Point mutations in a minibinder against a tail assembly chaperone

The binder covers a surface where helices and strands meet on a tail assembly chaperone from Alphaproteobacteria; the sequence shown may be a single domain of that protein. This surface is largely nonpolar, with scattered polar and charged side chains. The binder has 91 residues and faces it with its first, second and fourth helices and one loop. All structures and outcomes below come from modelling, and none has been measured in the laboratory.

Target sequence: MGDEIKTSAEAMEQAAGPRMHEVHTDDTTPNTRDQALPKKVKSQPVDQKSPAQWAYERTVVYLKKFEESLDDQHEVAMGFVGADAGVLRIEGMGYFDPDIVTFYGADPTGAKMQLVQHVSQLSVVFRALPKAVEQKAPNRIGFKLAQDLDTA

Starting binder sequence: DAAEFFFGGGFSEKEKRDFFEMVYEMLRDYFDYVKKRMDTSSEIGKEIIAAFKNFKDAYKKVIKDVENKELFKEFMAKKQKLSAAFQKLSQ

The two are predicted to dock like this:
């Protein structure tokens, strides 16, 4: 059974933009809501966004947060649990209304791949991989995607 | 095999926890979206509501023990049933 009765806090969260829910064991840890969100994420209420749009934006937020924990010798990769694709070094993401999210990247052999998933099929997990030896800096796709959300 | 990938893939406990939380959050919000737009008294509507309840129950168990392979399998099975039920709405 879903939540049918809203608290005053829940009503304020919906009015303030996308729903973010965090539980921290330390009161001094800032919530994601207290941190700067991309302008597109802040400027549209969750109930006005398509499932594709907010799933995309939420994935970008998680991806950027994961990248913030990485040193300069590692970059993020995505695993798709339940798929045979394994782990992809993500090079881009997109969405198509109302409920499709797309992922662009390369598998460990360097083969280019595109994954197309319905929102209800999303099964993403993140991990750190060493950057290629030739690269001076790791790819930070989550920061690039978050910048895109800000420029709207 | 999804379990072999998830438990044999070198993912940390935090990475596994984040996986379950993100999947639950996305499906909960998608369910809320669909529920507002479907006939909840129809057979398909009742199936979706029941599938979400079962998925939520599986989430509550696995989030308390994210290294438990059997709870992972239950979570993924309930997720698949919920996704299949959603697909029936687009017929």
């Amino acid at each position: 059974m879903g939540d049918e009765i809203k608290t005053s806090a829940e009503a304020m969260e919906q009015a303030a933009g996308p729903r973010m829910h965090e539980v921290h064991t330390d009161d001094t840890t800032p919530n994601t809501r207290d941190q700067a969100l991309p302008k597109k994420v802040k400027s549209q209420p969750v109930d006005q966004k398509s499932p594709a749009q907010w799933a995309y934006e939420r994935t970008v937020v998680y991806l950027k947060k994961f990248e913030e924990s990485l040193d300069d010798q590692h970059e993020v990769a995505m695993g798709f649990v339940g798929a045979d694709a394994g782990v992809l070094r993500i090079e881009g993401m997109g969405y198509f209304d109302p409920d499709i999210v797309t992922f662009y990247g390369a598998d460990p052999t360097g083969a280019k791949m595109q994954l197309v998933q319905h929102v209800s099929q999303l099964s993403v997990v993140f991990r750190a991989l060493p950057k290629a030896v030739e690269q001076k800096a790791p790819n930070r796709i989550g920061f690039k995607l978050a910048q895109d959300l800000d420029t709207a | 095999d999804a379990a072999e990938f998830f438990f044999g893939g070198g993912f940390s406990e935090k990475e596994k926890r984040d996986f379950f939380e993100m999947v639950y959050e996305m499906l909960r919000d998608y369910f809320d979206y669909v529920k507002k737009r479907m006939d909840t008294s129809s057979e398909i509507g009742k199936e979706i509501i029941a599938a979400f309840k079962n998925f939520k129950d599986a989430y509550k168990k696995v989030i308390k023990d994210v290294e438990n392979k059997e709870l992972f399998k239950e979570f993924m099975a309930k997720k698949q049933k919920l996704s299949a039920a959603f697909q029936k709405l687009s017929q």

Each candidate is made from, and compared with, the best design so far, called the parent. Mutations are always in the binder.

(1) The first candidate has leucine in place of Gly9, a loop residue whose backbone hydrogen-bonds to the target's Arg127. The mutation is predicted to be beneficial and is carried forward. Leu9 rests against Arg127, replacing the hydrogen bond, while the binder's Phe11 loses touch with that arginine. Leucine probably helps by covering the nonpolar stem of the arginine side chain, which glycine cannot do.

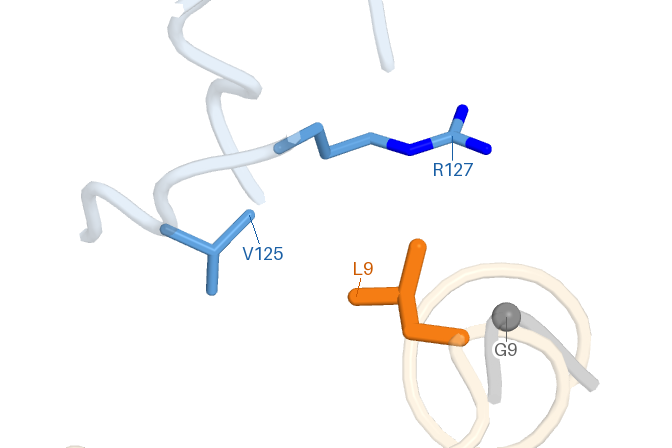
Leucine in place of Gly9 near the target's Val125 and Arg127, with the old binder laid onto the new pose; in the close-ups, the old side chain is gray, the new one orange and target residues blue. Only one of the repeated predictions is pictured each time, with dashes for its possible hydrogen bonds; some don't hold up in repeat predictions, and the text doesn't count them.

(2) Helix 4 receives histidine in place of Phe72 and arginine in place of Gln87. In the parent, Phe72 touches the target's Val81 and Gln87 its His118. The modelled interface deteriorates sharply, and the parent stays. Neither new residue keeps a steady contact, and the binder shifts. A polar ring may suit the valine poorly, but either mutation could be responsible.

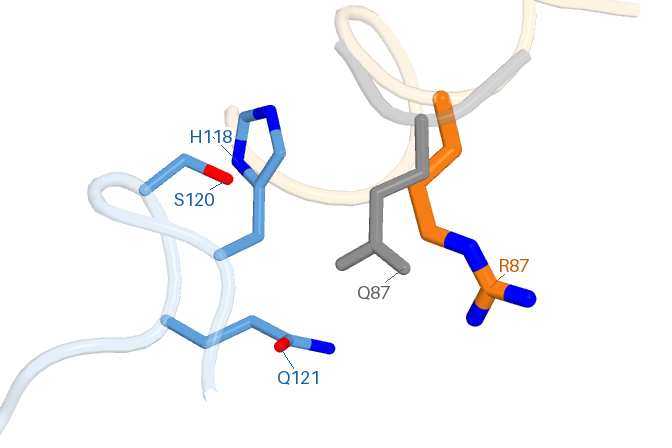
Arginine in place of Gln87, with the target's His118, Ser120 and Gln121.

(3) Helix 2 takes aspartate in place of Glu21, which has no steady contact, and leucine in place of Tyr33, which lies against the target's Pro51. This candidate underperforms in silico and is dropped. Asp21 also lacks a partner and Leu33 still reaches Pro51, but the binder's Asp29 loses a hydrogen bond to the target's Trp54. An aromatic face may cover proline better, or aspartate may weaken the helix; the pairing leaves this open.

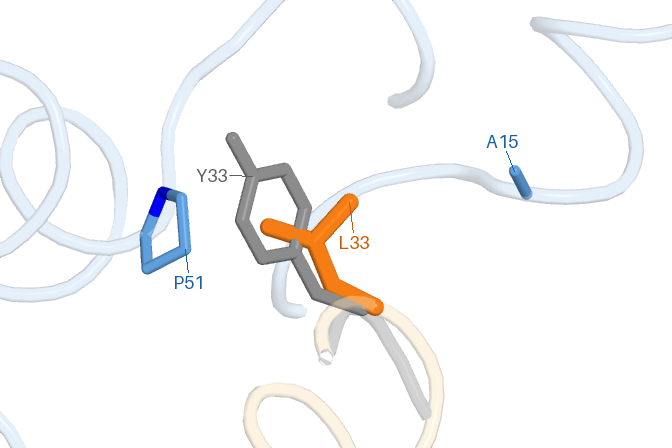
Leucine in place of Tyr33 with the target's Ala15 and Pro51, the old binder laid onto the new pose.

(4) Histidine goes in place of Glu21, and leucine in place of Met26. Glu21 has no steady partner, whereas Met26, also in helix 2, meets the target's Arg58 and Leu122. The pair is predicted to be neutral, so the parent is retained. The new histidine only grazes the target's own His21. Leu26 keeps methionine's partners and adds Ala55, suggesting that this hydrophobic site accepts a similarly sized substitute.

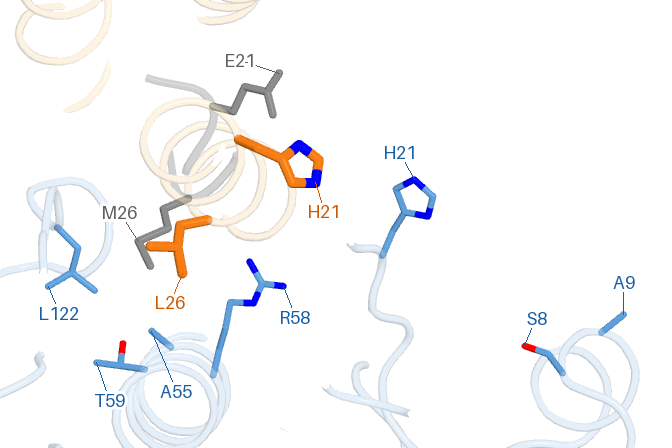
Leucine in place of Met26 and histidine in place of Glu21, with target residues including His21, Ala55, Arg58 and Leu122.

(5) This candidate carries serine in place of Asp1, which makes no steady contact, and isoleucine in place of Met26, the neighbor of the target's Arg58 and Leu122. It outperforms the parent in silico and replaces it. Ser1 has no steady partner either, while Ile26 sits among the target's Ala55, Val119 and Leu122. The binder shifts, bringing its Phe11 and Met22 against the target's Phe126 and its Asp18 against Tyr62. Isoleucine's branching near the backbone may fit this nonpolar patch better than methionine or leucine, although its effect is not separated from that of Ser1.

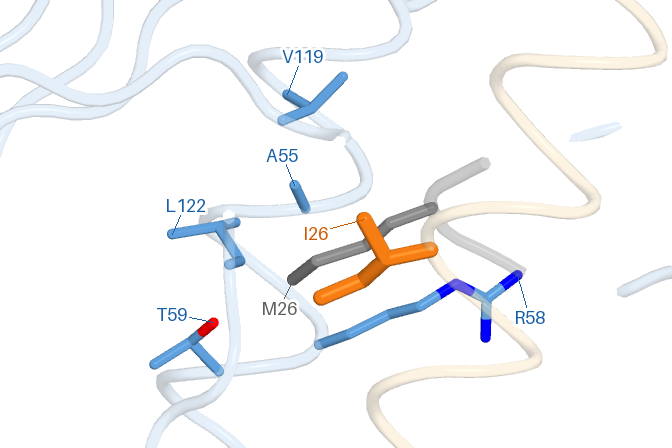
Isoleucine in place of Met26, with the target's Ala55, Arg58, Thr59, Val119 and Leu122.

(6) Asparagine is tried in place of Tyr30. This helix 2 tyrosine contacts the target's Pro51, Asp99, His118 and Val119, and hydrogen-bonds to Asp99 and His118. The mutation is predicted to be strongly deleterious and is discarded. Asn30 retains only Pro51 and Val119. Although it can form hydrogen bonds, it is apparently too short to reach the polar partners, and it offers much less nonpolar surface.

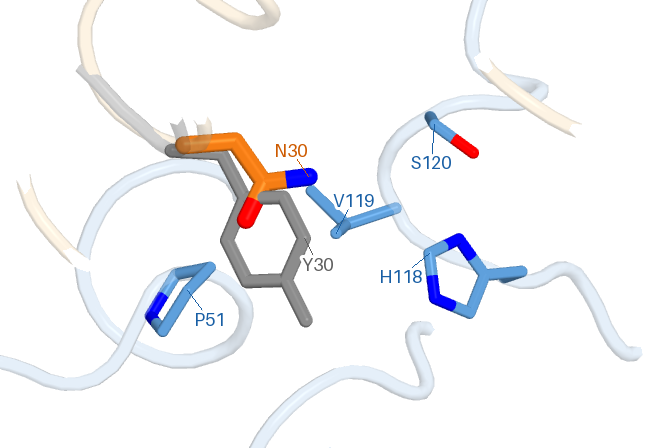
Asparagine in place of Tyr30 with the target's Pro51, His118, Val119 and Ser120, the old binder laid onto the new pose.

(7) Asparagine is introduced in place of Asp29, a helix 2 residue salt-bridged to the target's Arg58. The modelled interface is about as good as before, and the parent stands. Asn29 lies against the target's Trp54. The binder's Glu25 also meets Trp54, giving up its salt bridge to Arg58 and hydrogen bond to Tyr62, while the binder's Arg28 is no longer near the like-charged Arg58. New packing and reduced repulsion may offset the lost polar interactions.

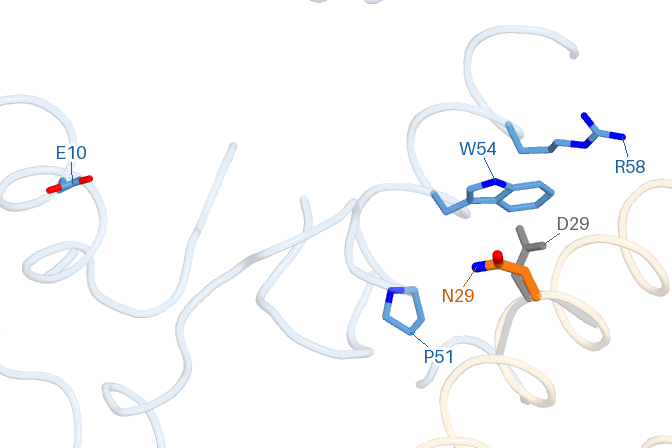
Asparagine in place of Asp29, with the target's Glu10, Pro51, Trp54 and Arg58.

(8) The next mutation is leucine in place of Phe19, whose ring extends from helix 2 to the target's Val81, Ser123, Val124 and Val125. The candidate underperforms by a wide margin in silico and is set aside. Leu19 keeps the strand contacts and Ser123 but misses Val81, which the binder's Phe5 also loses. Hydrophobicity alone seems insufficient here: the site probably needs the reach and breadth of the ring.

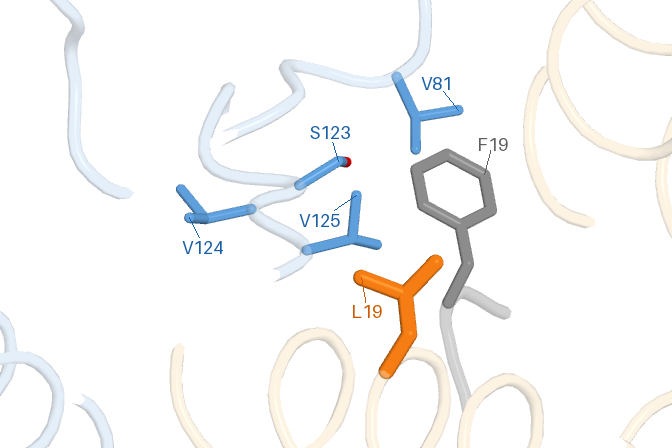
Leucine in place of Phe19, with the target's Val81, Ser123, Val124 and Val125.

(9) Threonine in place of Phe19 is combined with glutamate in place of Arg28. Phe19 spans the target's Val81 and Ser123 to Val125, and Arg28 sits close to the positive charge of its Arg58. The combination is predicted to be highly deleterious, leaving the parent unchanged. The binder shifts, Thr19 touches only Val125, and Glu28 meets the target's Thr7. Given the leucine result, loss of the ring is the likelier cause, and it could mask any benefit from reversing the charge.

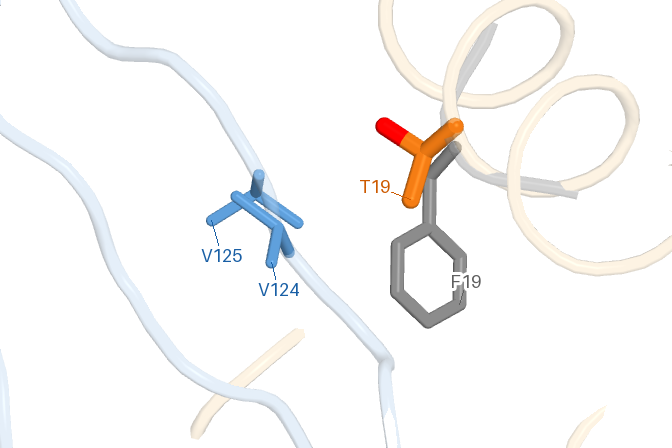
Threonine in place of Phe19 with the target's Val124 and Val125, the old binder laid onto the new pose.

(10) Leucine goes in place of Ala85, a helix 4 residue without a steady target contact. The effect is predicted to be neutral, and the mutation is not kept. Leu85 likewise finds no partner, so its added bulk presumably contributes nothing to the interface.

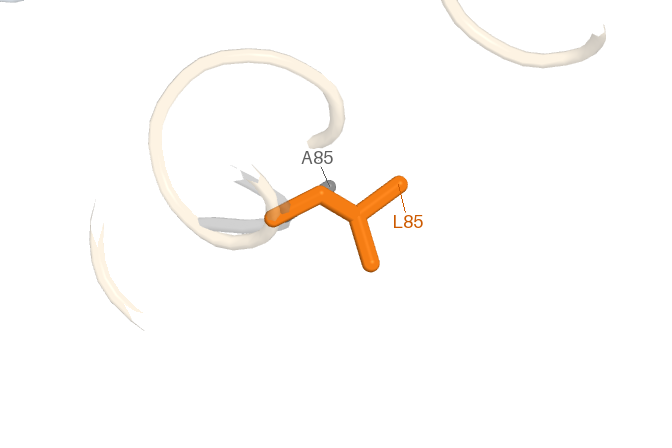
Leucine in place of Ala85, with no target residue near enough to be drawn.

(11) Helix 2 receives threonine in place of Glu15, which brushes the target's Phe66, and leucine in place of Met22, which contacts its Tyr62, Val124 and Phe126. The modelled interface improves, and this candidate becomes the parent. Thr15 lightly touches Phe66, Val125 and Phe126, while Leu22 settles against the target's helix at Arg58, Thr59 and Tyr62. The binder's Phe5 gains contact with the target's Gly79 and Val87, though its Phe11 leaves Phe126. Removing a charge beside nonpolar residues and fitting a compact side chain against the helix could both help; neither is tested alone.

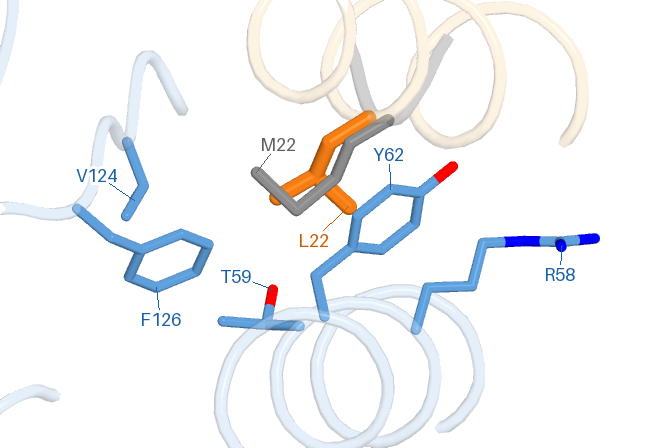
Leucine in place of Met22, with the target's Arg58, Thr59, Tyr62, Val124 and Phe126.

(12) Valine in place of Phe19 is paired with tyrosine in place of Ser83. Phe19 covers the target's Val81 and Ser123 to Val125, and Ser83, in helix 4, touches and hydrogen-bonds to its Ser120. The candidate severely underperforms in silico and is rejected. The model finds no reliable placement for this binder, so no new contacts can be described. Shrinking residue 19 again may be enough to explain this, although tyrosine could also crowd Ser120.

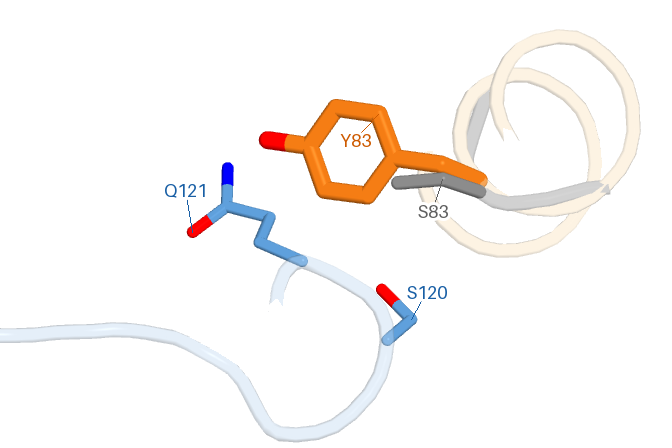
Tyrosine in place of Ser83 with the target's Ser120 and Gln121, the variant laid onto the earlier design's pose.

(13) Asparagine in place of Asp29 is tested on the current parent, where the aspartate still pairs with the target's Arg58. It is again predicted to be neutral and is not adopted. Asn29 meets the target's Trp54, and the binder's Arg28 moves clear of Arg58. This time the binder's Glu25 keeps its salt bridge but loses packing with Arg58 and Tyr62. The charge at position 29 appears dispensable in both backgrounds.

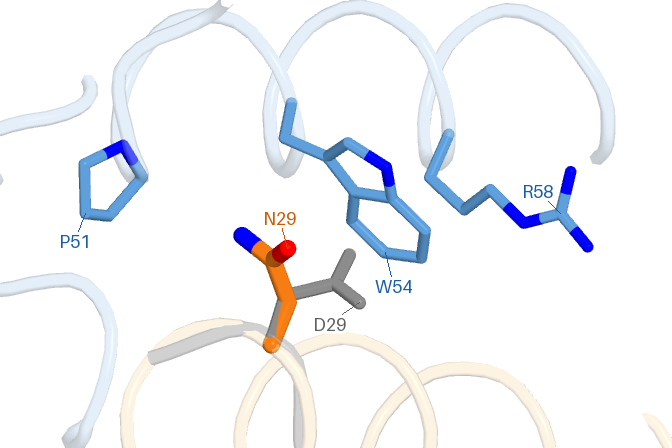
Asparagine in place of Asp29, with the target's Pro51, Trp54 and Arg58.

(14) Phenylalanine is put in place of both Leu22 and Glu25. Leu22 lies against the target's Arg58, Thr59 and Tyr62, while Glu25 forms a salt bridge with Arg58 and a hydrogen bond with Tyr62. The modelled interface deteriorates greatly, so the parent remains. Phe22 contacts Thr59, Tyr62 and Val124, and Phe25 merely rests on Arg58. The binder shifts and its Leu9 leaves the target's Arg127. Since Glu25 lost its polar bonds in candidate 7 without a net cost, crowding by the rings is a plausible contributor, though neither mutation can be singled out.

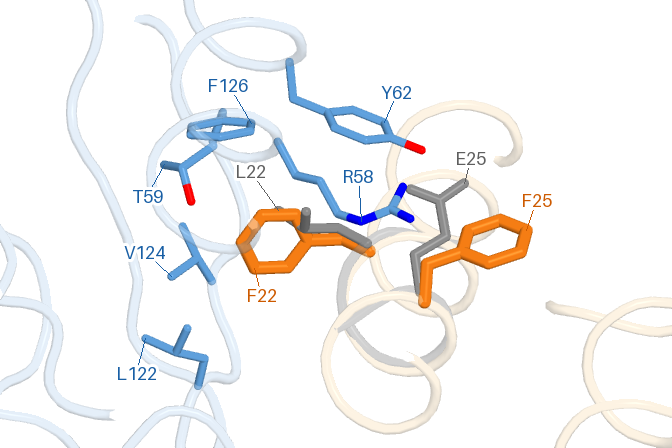
Phenylalanine in place of Leu22 and Glu25, with the target's Arg58, Thr59, Tyr62, Leu122, Val124 and Phe126.

(15) Tyrosine in place of Phe11 accompanies lysine in place of Glu21. Phe11, in the loop, touches the target's Val125 and Arg127, and Glu21 now hydrogen-bonds to its Tyr62. The candidate performs on a par with the parent in silico and is not carried forward. Tyr11 preserves the ring's contacts, and Lys21 lies against Tyr62 without the hydrogen bond. Both positions seem to tolerate these substitutions.

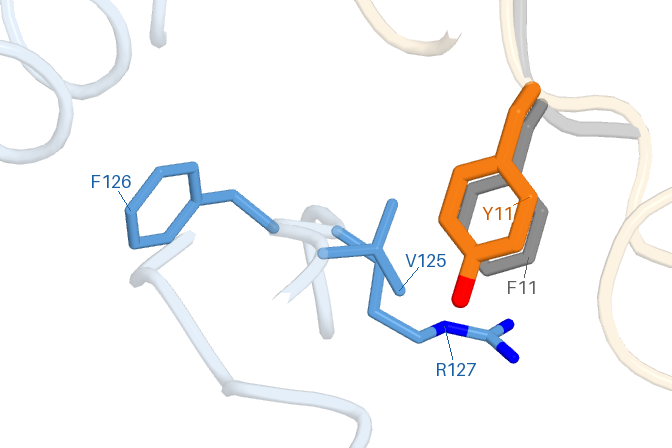
Tyrosine in place of Phe11, with the target's Val125, Phe126 and Arg127.

The best design is candidate 11, which carries Ser1, Leu9, Thr15, Leu22 and Ile26. It far outperforms the starting binder in silico, and its interface is modelled with confidence.

Final binder sequence: SAAEFFFGLGFSEKTKRDFFELVYEILRDYFDYVKKRMDTSSEIGKEIIAAFKNFKDAYKKVIKDVENKELFKEFMAKKQKLSAAFQKLSQ

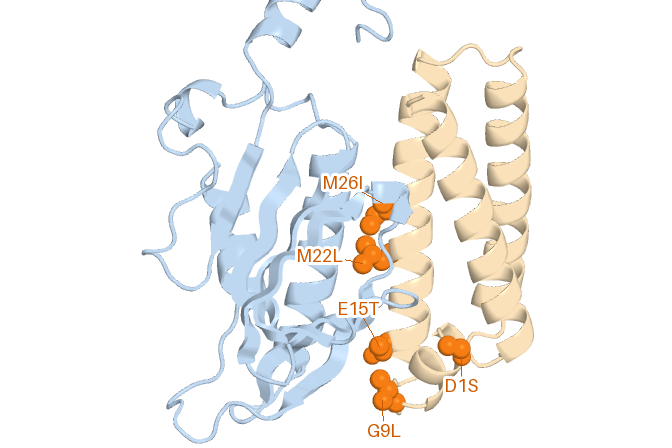
The final complex, with the target pale blue, the binder pale orange and side chains that differ from the start as orange spheres.

The predictions favor an interface anchored by aromatic residues on helix 2: phenylalanine at binder position 19, spanning the target's Val81 and Ser123 to Val125, and tyrosine at 30, covering Pro51 and Val119 while hydrogen-bonding to His118. Between them they favor medium-sized aliphatic side chains, with leucine at 22 against the target's Arg58, Thr59 and Tyr62 and isoleucine at 26 against Ala55, Val119 and Leu122, although each arrived with a second mutation. Leucine at 9 is preferred to glycine beside the target's Arg127. On the evidence of paired mutations only, Glu25, Tyr33, Phe72, Ser83 and Gln87 are best retained in the binder. Positions 11, 21, 29 and 85 appear more permissive. The changes to avoid, according to the models, are smaller side chains at 19 or 30 and bulky rings at 22 and 25 together.